# Substitutions in a minibinder against an Asgard Roadblock/LAMTOR2 domain

The binder covers a largely hydrophobic helical face and the adjoining β-sheet edge of its target, a Roadblock/LAMTOR2 domain-containing protein from the Asgard group. Two helices of this 90-residue minibinder lie against that surface, and its second strand pairs with the sheet edge.

Target sequence: MSAKIDKIASILKELEKNCEVNNSALVSLKGQMMASALHNDVDEKGLAAMTAALTSVGNRVASTLQSGSTGSIVITGTDKLIIVHQLAQAVLIALAPADAKIGLIDFEINAALDKIKMVLG

Starting binder sequence: MAEQKFNLTEEDADMILSTLKEVIKISEEWAIIMLGIAKFFIENLGPEARKRSEKKLEKLEKLSPETKKYGANLVQEGNRLYITLFKLKN

All structures and binding outcomes described here are computed predictions, not measurements. Each mutant carries one change and is compared with the template, meaning the best design so far, which is initially the starting binder.

## G78Y

G78Y greatly weakens predicted affinity for the target. Binder Gly78 lies in the loop before the second strand and has no stable target contact. The tyrosine mutant cannot be placed reliably on the target, so contacts offer no explanation. The loop may need a backbone conformation that glycine adopts more readily.

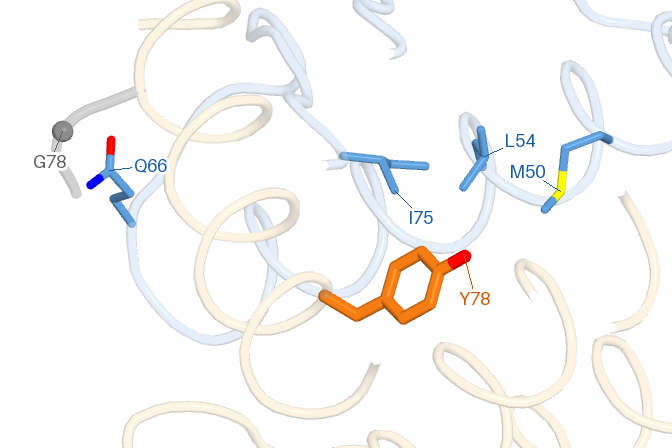
G78Y overlaid on the template's pose, with the old residue in gray, the new side chain in orange and target Met50, Leu54, Gln66 and Ile75 in blue. In every panel, a dashed line is a polar contact in that particular model; only those that persist from model to model count as bonds in the text.

## M15D

Predicted affinity for the M15D mutant stays about the same. Met15, in the binder's first helix, rests against target Ser56, whereas aspartate makes no lasting contact. That packing appears to contribute little in this template, which keeps methionine.

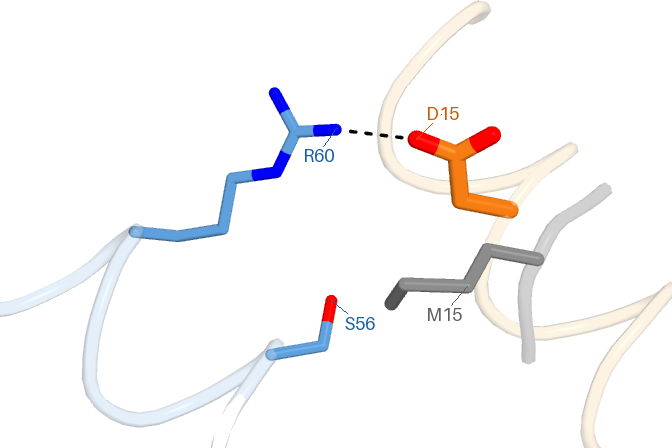
M15D with target Ser56 and Arg60.

## I83Y

Modelled binding after I83Y is sharply reduced. Ile83, in the binder's second strand, packs against target Ile73 and Ile75 and forms backbone hydrogen bonds with Val74 and Thr76. No dependable bound arrangement emerges with tyrosine, whose larger, polar-tipped ring probably fits poorly among these aliphatic side chains.

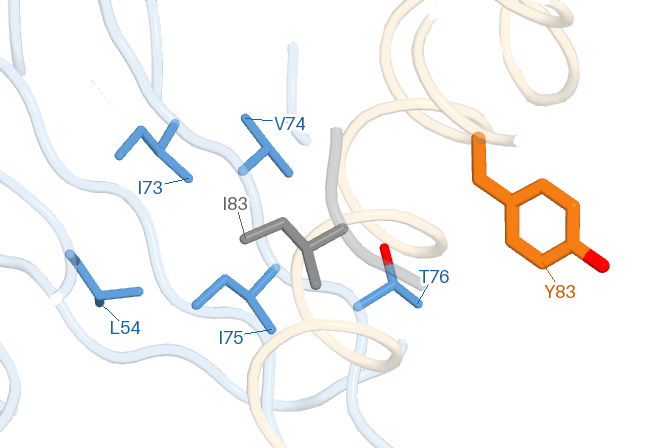
I83Y overlaid on the template's pose, with target Leu54, Ile73, Val74, Ile75 and Thr76.

## S27N

Given S27N, the binder is expected to bind about as well as before. Neither serine nor asparagine engages the target consistently from this loop between the binder's first two helices, and serine stays.

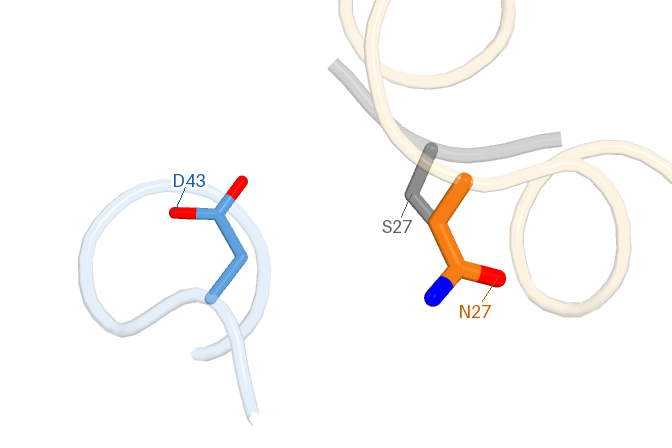
S27N with target Asp43.

## R80I

R80I has essentially no effect on computed binding. Arg80, in the binder's second strand, hydrogen-bonds to target Ser72, packs against Ser72 and Val74, and forms a salt bridge with Asp106. Isoleucine only grazes Ser72 and Val74, while binder Tyr70 gains contact with target Thr78. The polar interactions seem dispensable or compensated, and the template is unchanged.

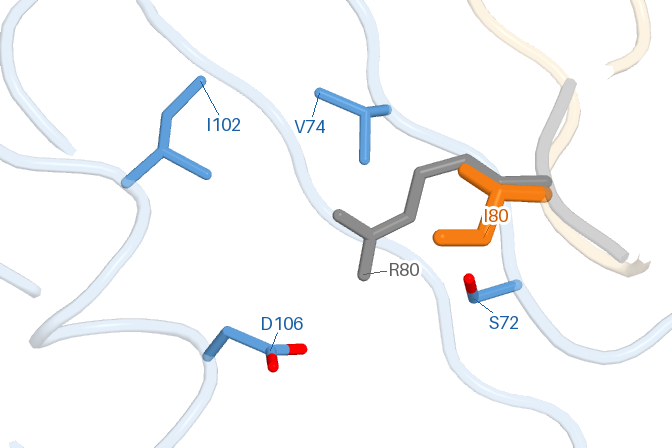
R80I with target Ser72, Val74, Ile102 and Asp106.

## N79T

With N79T, the binder's predicted hold is much looser. Binder Asn79, just before the second strand, makes a backbone hydrogen bond with target Ser72. The threonine mutant has no well-defined placement. A β-branched side chain may distort the loop that leads into the strand pairing.

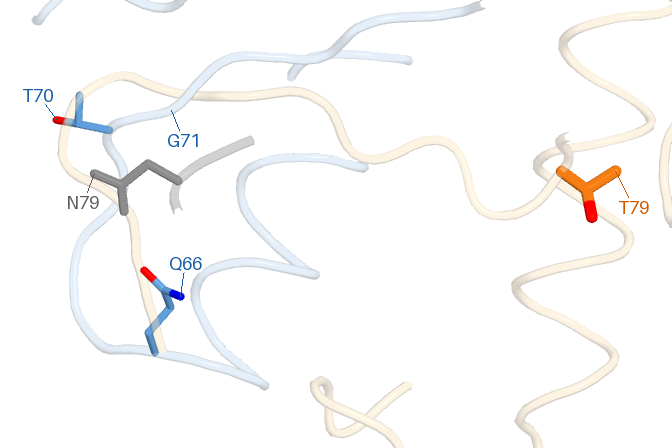
N79T overlaid on the template's pose, with target Gln66, Thr70 and Gly71.

## I37R

I37R severely weakens predicted affinity. Ile37, in the binder's second helix, lightly touches target Leu54 and Val57. Arginine packs against Val57, but binder Phe6 and Leu81 both lose contact with target Val61. A long, charged side chain in this nonpolar region plausibly disturbs the surrounding fit.

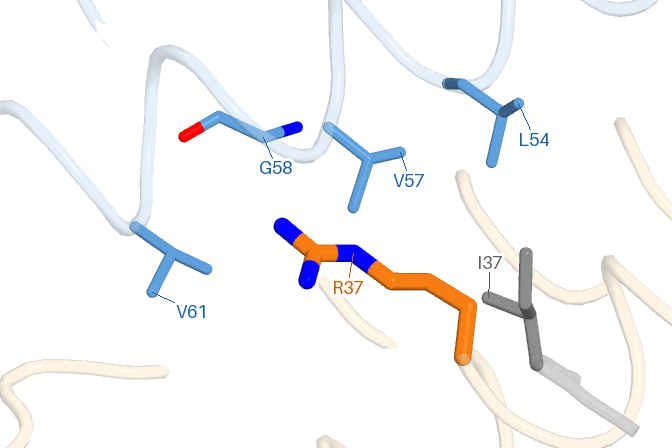
I37R with target Leu54, Val57, Gly58 and Val61.

## S27Y

Predicted affinity for the S27Y mutant goes down. Unlike the serine in this binder loop, tyrosine reaches the target, hydrogen-bonding to Asp43 and packing against Asp43 and Gly46. Binder Leu8, Ile37 and Asn79 also gain contacts. These additions do not explain the decline, although the tolerance of asparagine suggests that bulk carries a cost here.

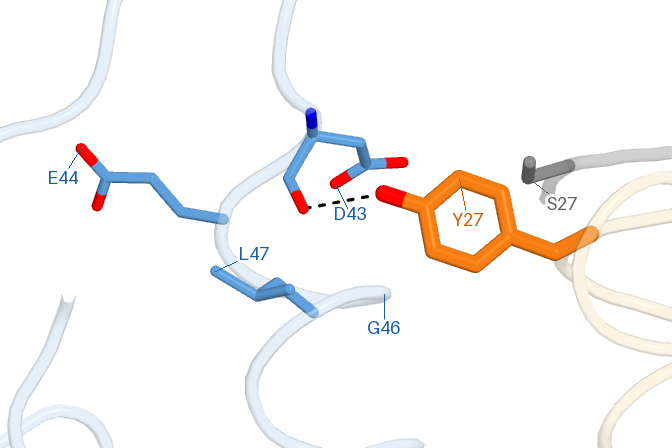
S27Y with target Asp43, Glu44, Gly46 and Leu47.

## N7I

Modelled binding after N7I is about the same. Binder loop residue Asn7 makes a backbone hydrogen bond to target Arg60 and rests on Thr64. Isoleucine only brushes both, while binder Asn79 gains contact with target Gly71. The lost interactions appear minor, and the change is not kept.

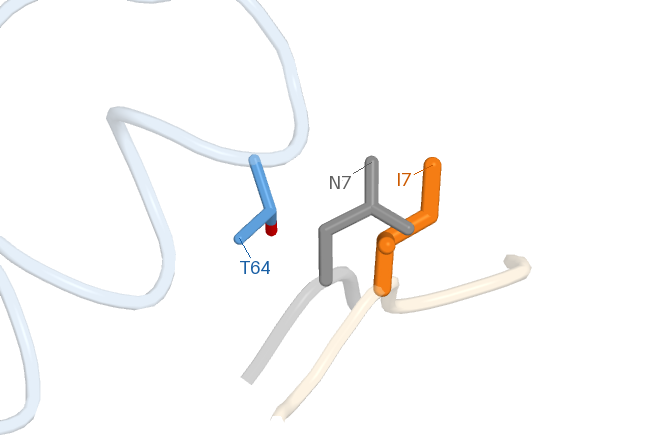
N7I with target Thr64.

## T19F

Given T19F, the binder is expected to bind better. Thr19, in its first helix, contacts target Ala53, and phenylalanine covers both Ala53 and Ser56. Binder Ile26 and Ile37 also gain packing against target Gly46 and Val57, respectively. The small target side chains probably leave room for a broad nonpolar ring. This mutant becomes the template.

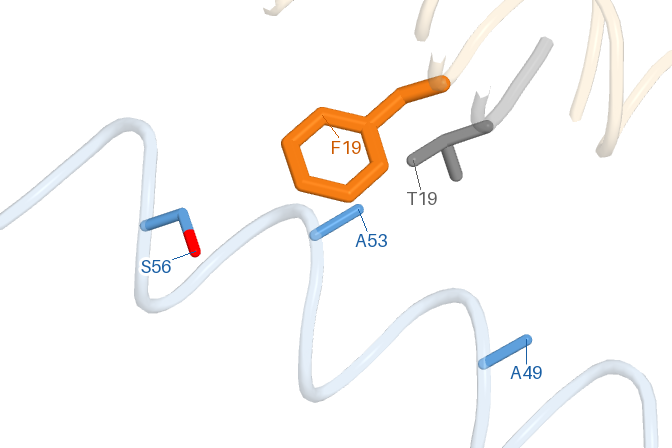
T19F with target Ala49, Ala53 and Ser56.

## V23A

V23A is favorable for computed binding. Val23, in the binder's first helix, only skims target Met50, whereas alanine packs against it, as does binder Glu22. Binder Met15 and Phe19 gain contact with target Val57, while binder Ile33 and Ile37 lose their packing on Met50 and Val57, respectively. A smaller side chain may let the first helix settle closer. The template now carries T19F and V23A.

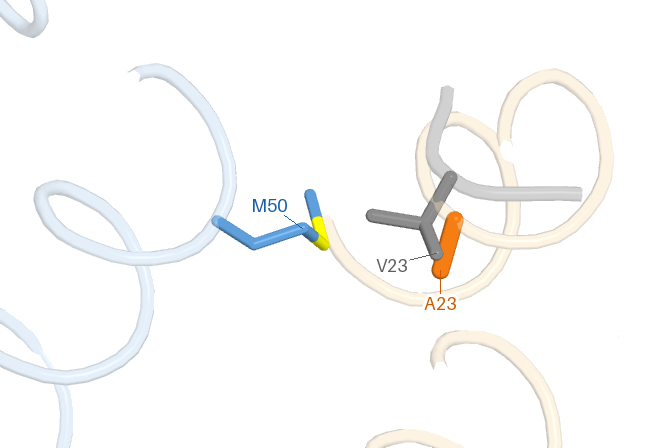
V23A with target Met50.

## W30Y

With W30Y, the predicted hold is looser. Trp30, in the binder's second helix, spans target Leu47, Met50, Leu54 and Ile82, and tyrosine retains only Met50. Binder Met15, Glu22 and Ala23 also lose contacts. The larger indole appears better suited to this hydrophobic pocket between helix and sheet.

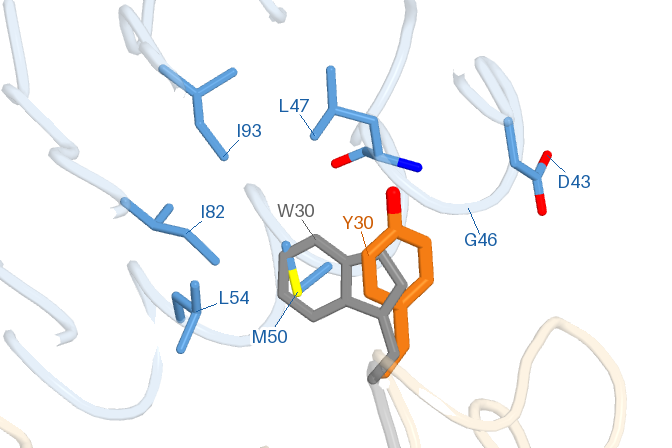
W30Y with target Leu47, Met50, Leu54, Ile82 and neighboring residues.

## F6P

F6P weakens predicted affinity. Binder loop residue Phe6 covers target Val61 and Leu65, but proline reaches only Leu65. Binder Met15 also loses target Val57, while binder Ile33, Ile37 and Tyr70 gain contacts. Reduced hydrophobic coverage or proline's backbone constraint could account for the decline.

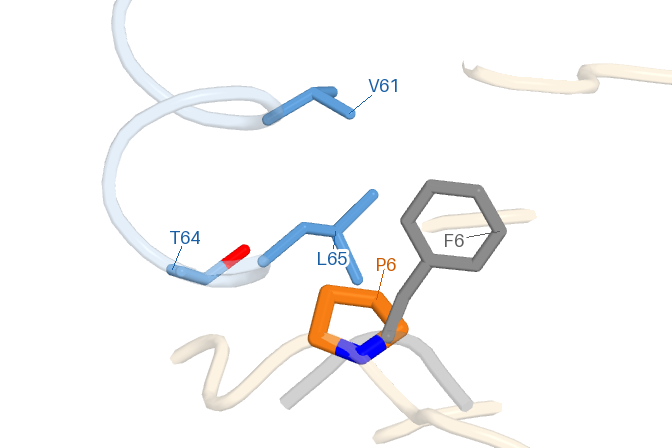
F6P with target Val61, Thr64 and Leu65.

## F19D

Predicted affinity for the F19D mutant falls. Binder Phe19 lies across target Ala53, Ser56 and Val57, whereas aspartate meets only Ala53. Target Val57 also loses binder Met15 and gains binder Ile37. Like threonine, aspartate is probably too short and polar to cover this patch.

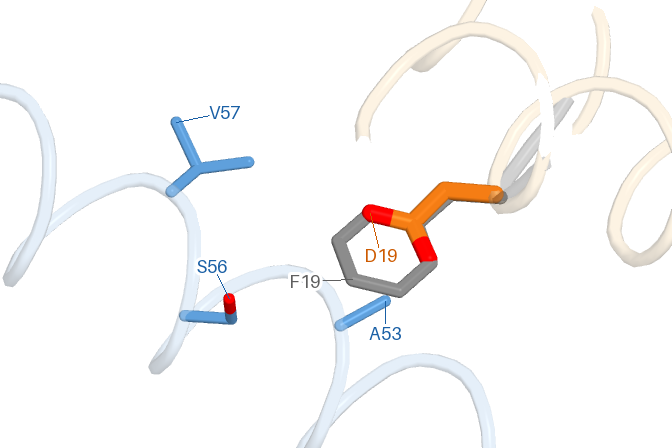
F19D with target Ala53, Ser56 and Val57.

## M15F

Modelled binding after M15F is reduced. In this template, binder Met15 contacts target Val57 and Arg60. Phenylalanine keeps Arg60 but exchanges Val57 for Ser56, and binder Phe41 loses Val57 too. Because aspartate is tolerated in the starting binder, awkward placement of the rigid ring seems likelier than a strict need for methionine.

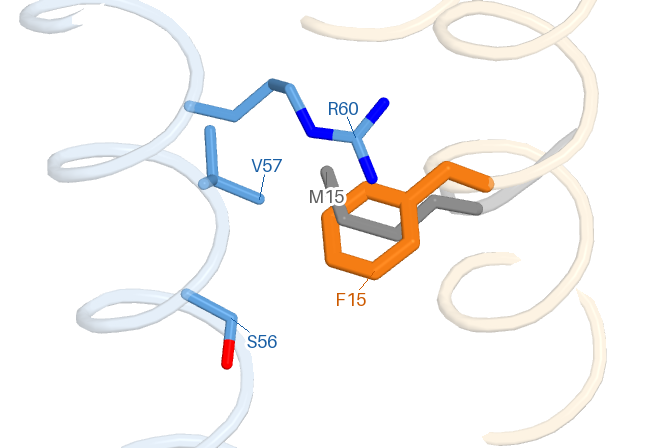
M15F with target Ser56, Val57 and Arg60.

## L85I

Given L85I, the binder is expected to bind much as before. Leu85, in its second strand, packs against target Ile75 and Gly77 and shares a backbone hydrogen bond with Thr76. Isoleucine preserves all but the Ile75 contact, and the template keeps leucine.

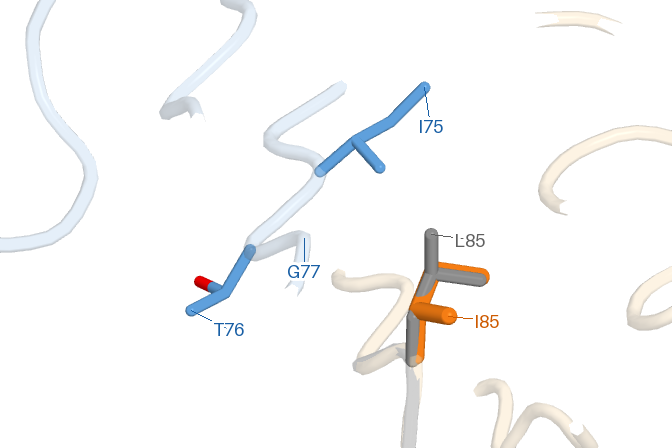
L85I with target Ile75, Thr76 and Gly77.

## L85E

L85E has no appreciable effect on computed binding. Glutamate likewise loses target Ile75 while retaining the Gly77 contact and the Thr76 backbone bond. This binder position appears to act mainly through its backbone, and leucine again stays.

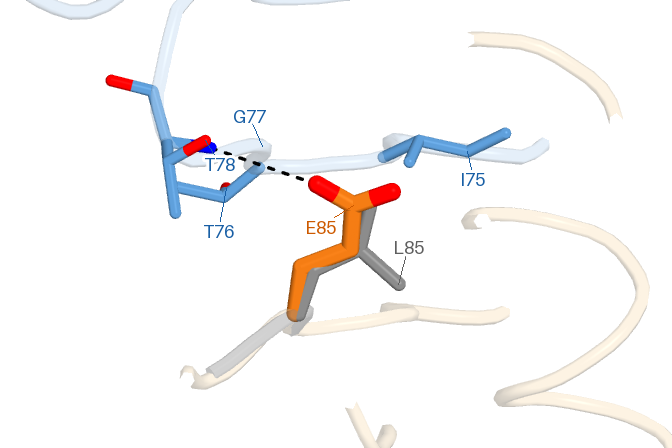
L85E with target Ile75, Thr76, Gly77 and Thr78.

## N7R

With N7R, the predicted hold is neither tighter nor looser. In this template, binder Asn7 makes only glancing contact with target Arg60 and Thr64. Arginine does the same and also brushes Gln66, consistent with a tolerant peripheral site. The change is not kept.

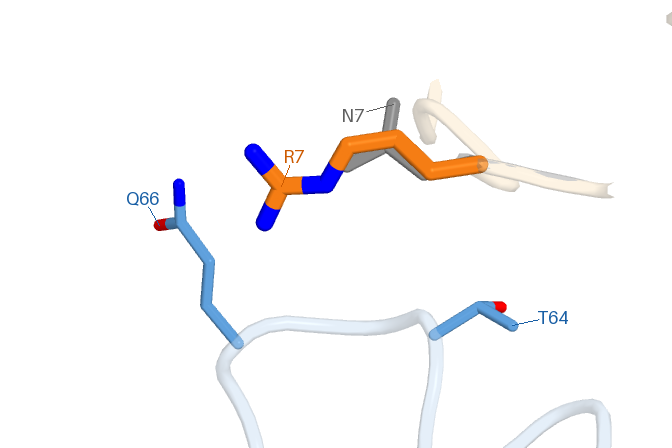
N7R with target Thr64 and Gln66.

## A23G

A23G leaves predicted affinity about as it is. Binder Ala23 packs against target Met50, which glycine scarcely reaches. Alanine's advantage over valine therefore probably comes more from reduced bulk than from its own contact. Alanine is retained.

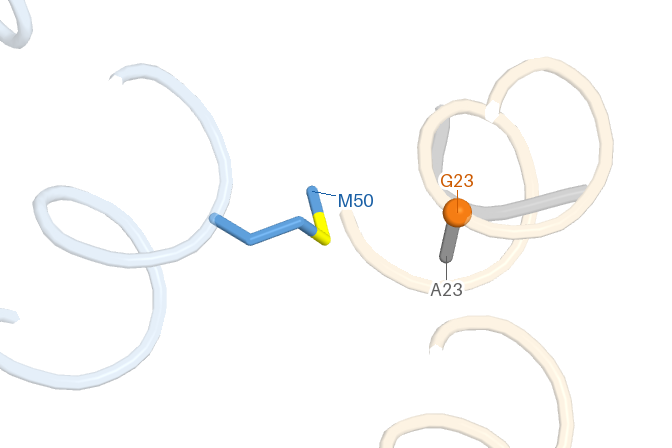
A23G with target Met50.

## The design carrying T19F and V23A

The best design overall combines T19F and V23A. It is predicted to bind far better than the starting binder, with a confidently modelled interface.

Final binder sequence: MAEQKFNLTEEDADMILSFLKEAIKISEEWAIIMLGIAKFFIENLGPEARKRSEKKLEKLEKLSPETKKYGANLVQEGNRLYITLFKLKN

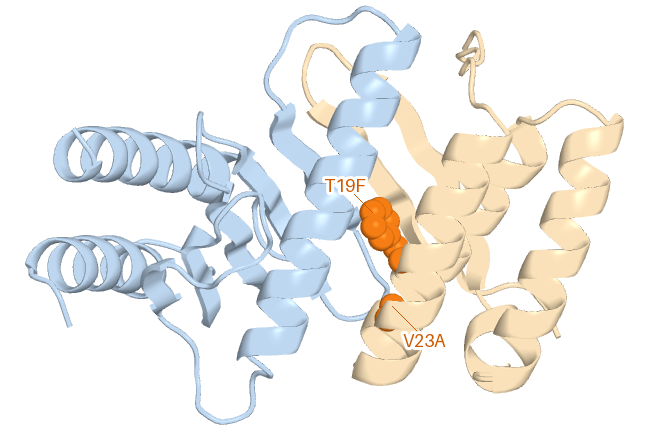
The final complex, with the target in pale blue, the binder in pale orange and the side chains introduced by T19F and V23A as orange spheres.

## What this target wants from a binder

The predictions favor hydrophobic side chains sized to the target's helical face. On the binder, these are Trp30 in the pocket around target Met50, Phe19 over target Ala53, Ser56 and Val57, and Phe6 on target Val61 and Leu65. Binder position 23, facing target Met50, does better with alanine than valine and also accepts glycine.

At the sheet edge, the models favor backbone pairing of binder residues 79, 81, 83 and 85 with target Ser72, Val74 and Thr76, supported by the binder's aliphatic Ile83 and its Gly78–Asn79 loop. Binder positions 7, 80 and 85 tolerate the side chains tried, including changes in charge.

The predictions argue most strongly against tyrosine at binder position 78 or 83, threonine at 79 and arginine at 37. They also disfavor the aromatic rings tried at 15 and 27 and the smaller replacements tried at 6, 19 and 30. Added contacts alone do not ensure better predicted binding, which seems to depend more on close nonpolar fit and intact strand pairing.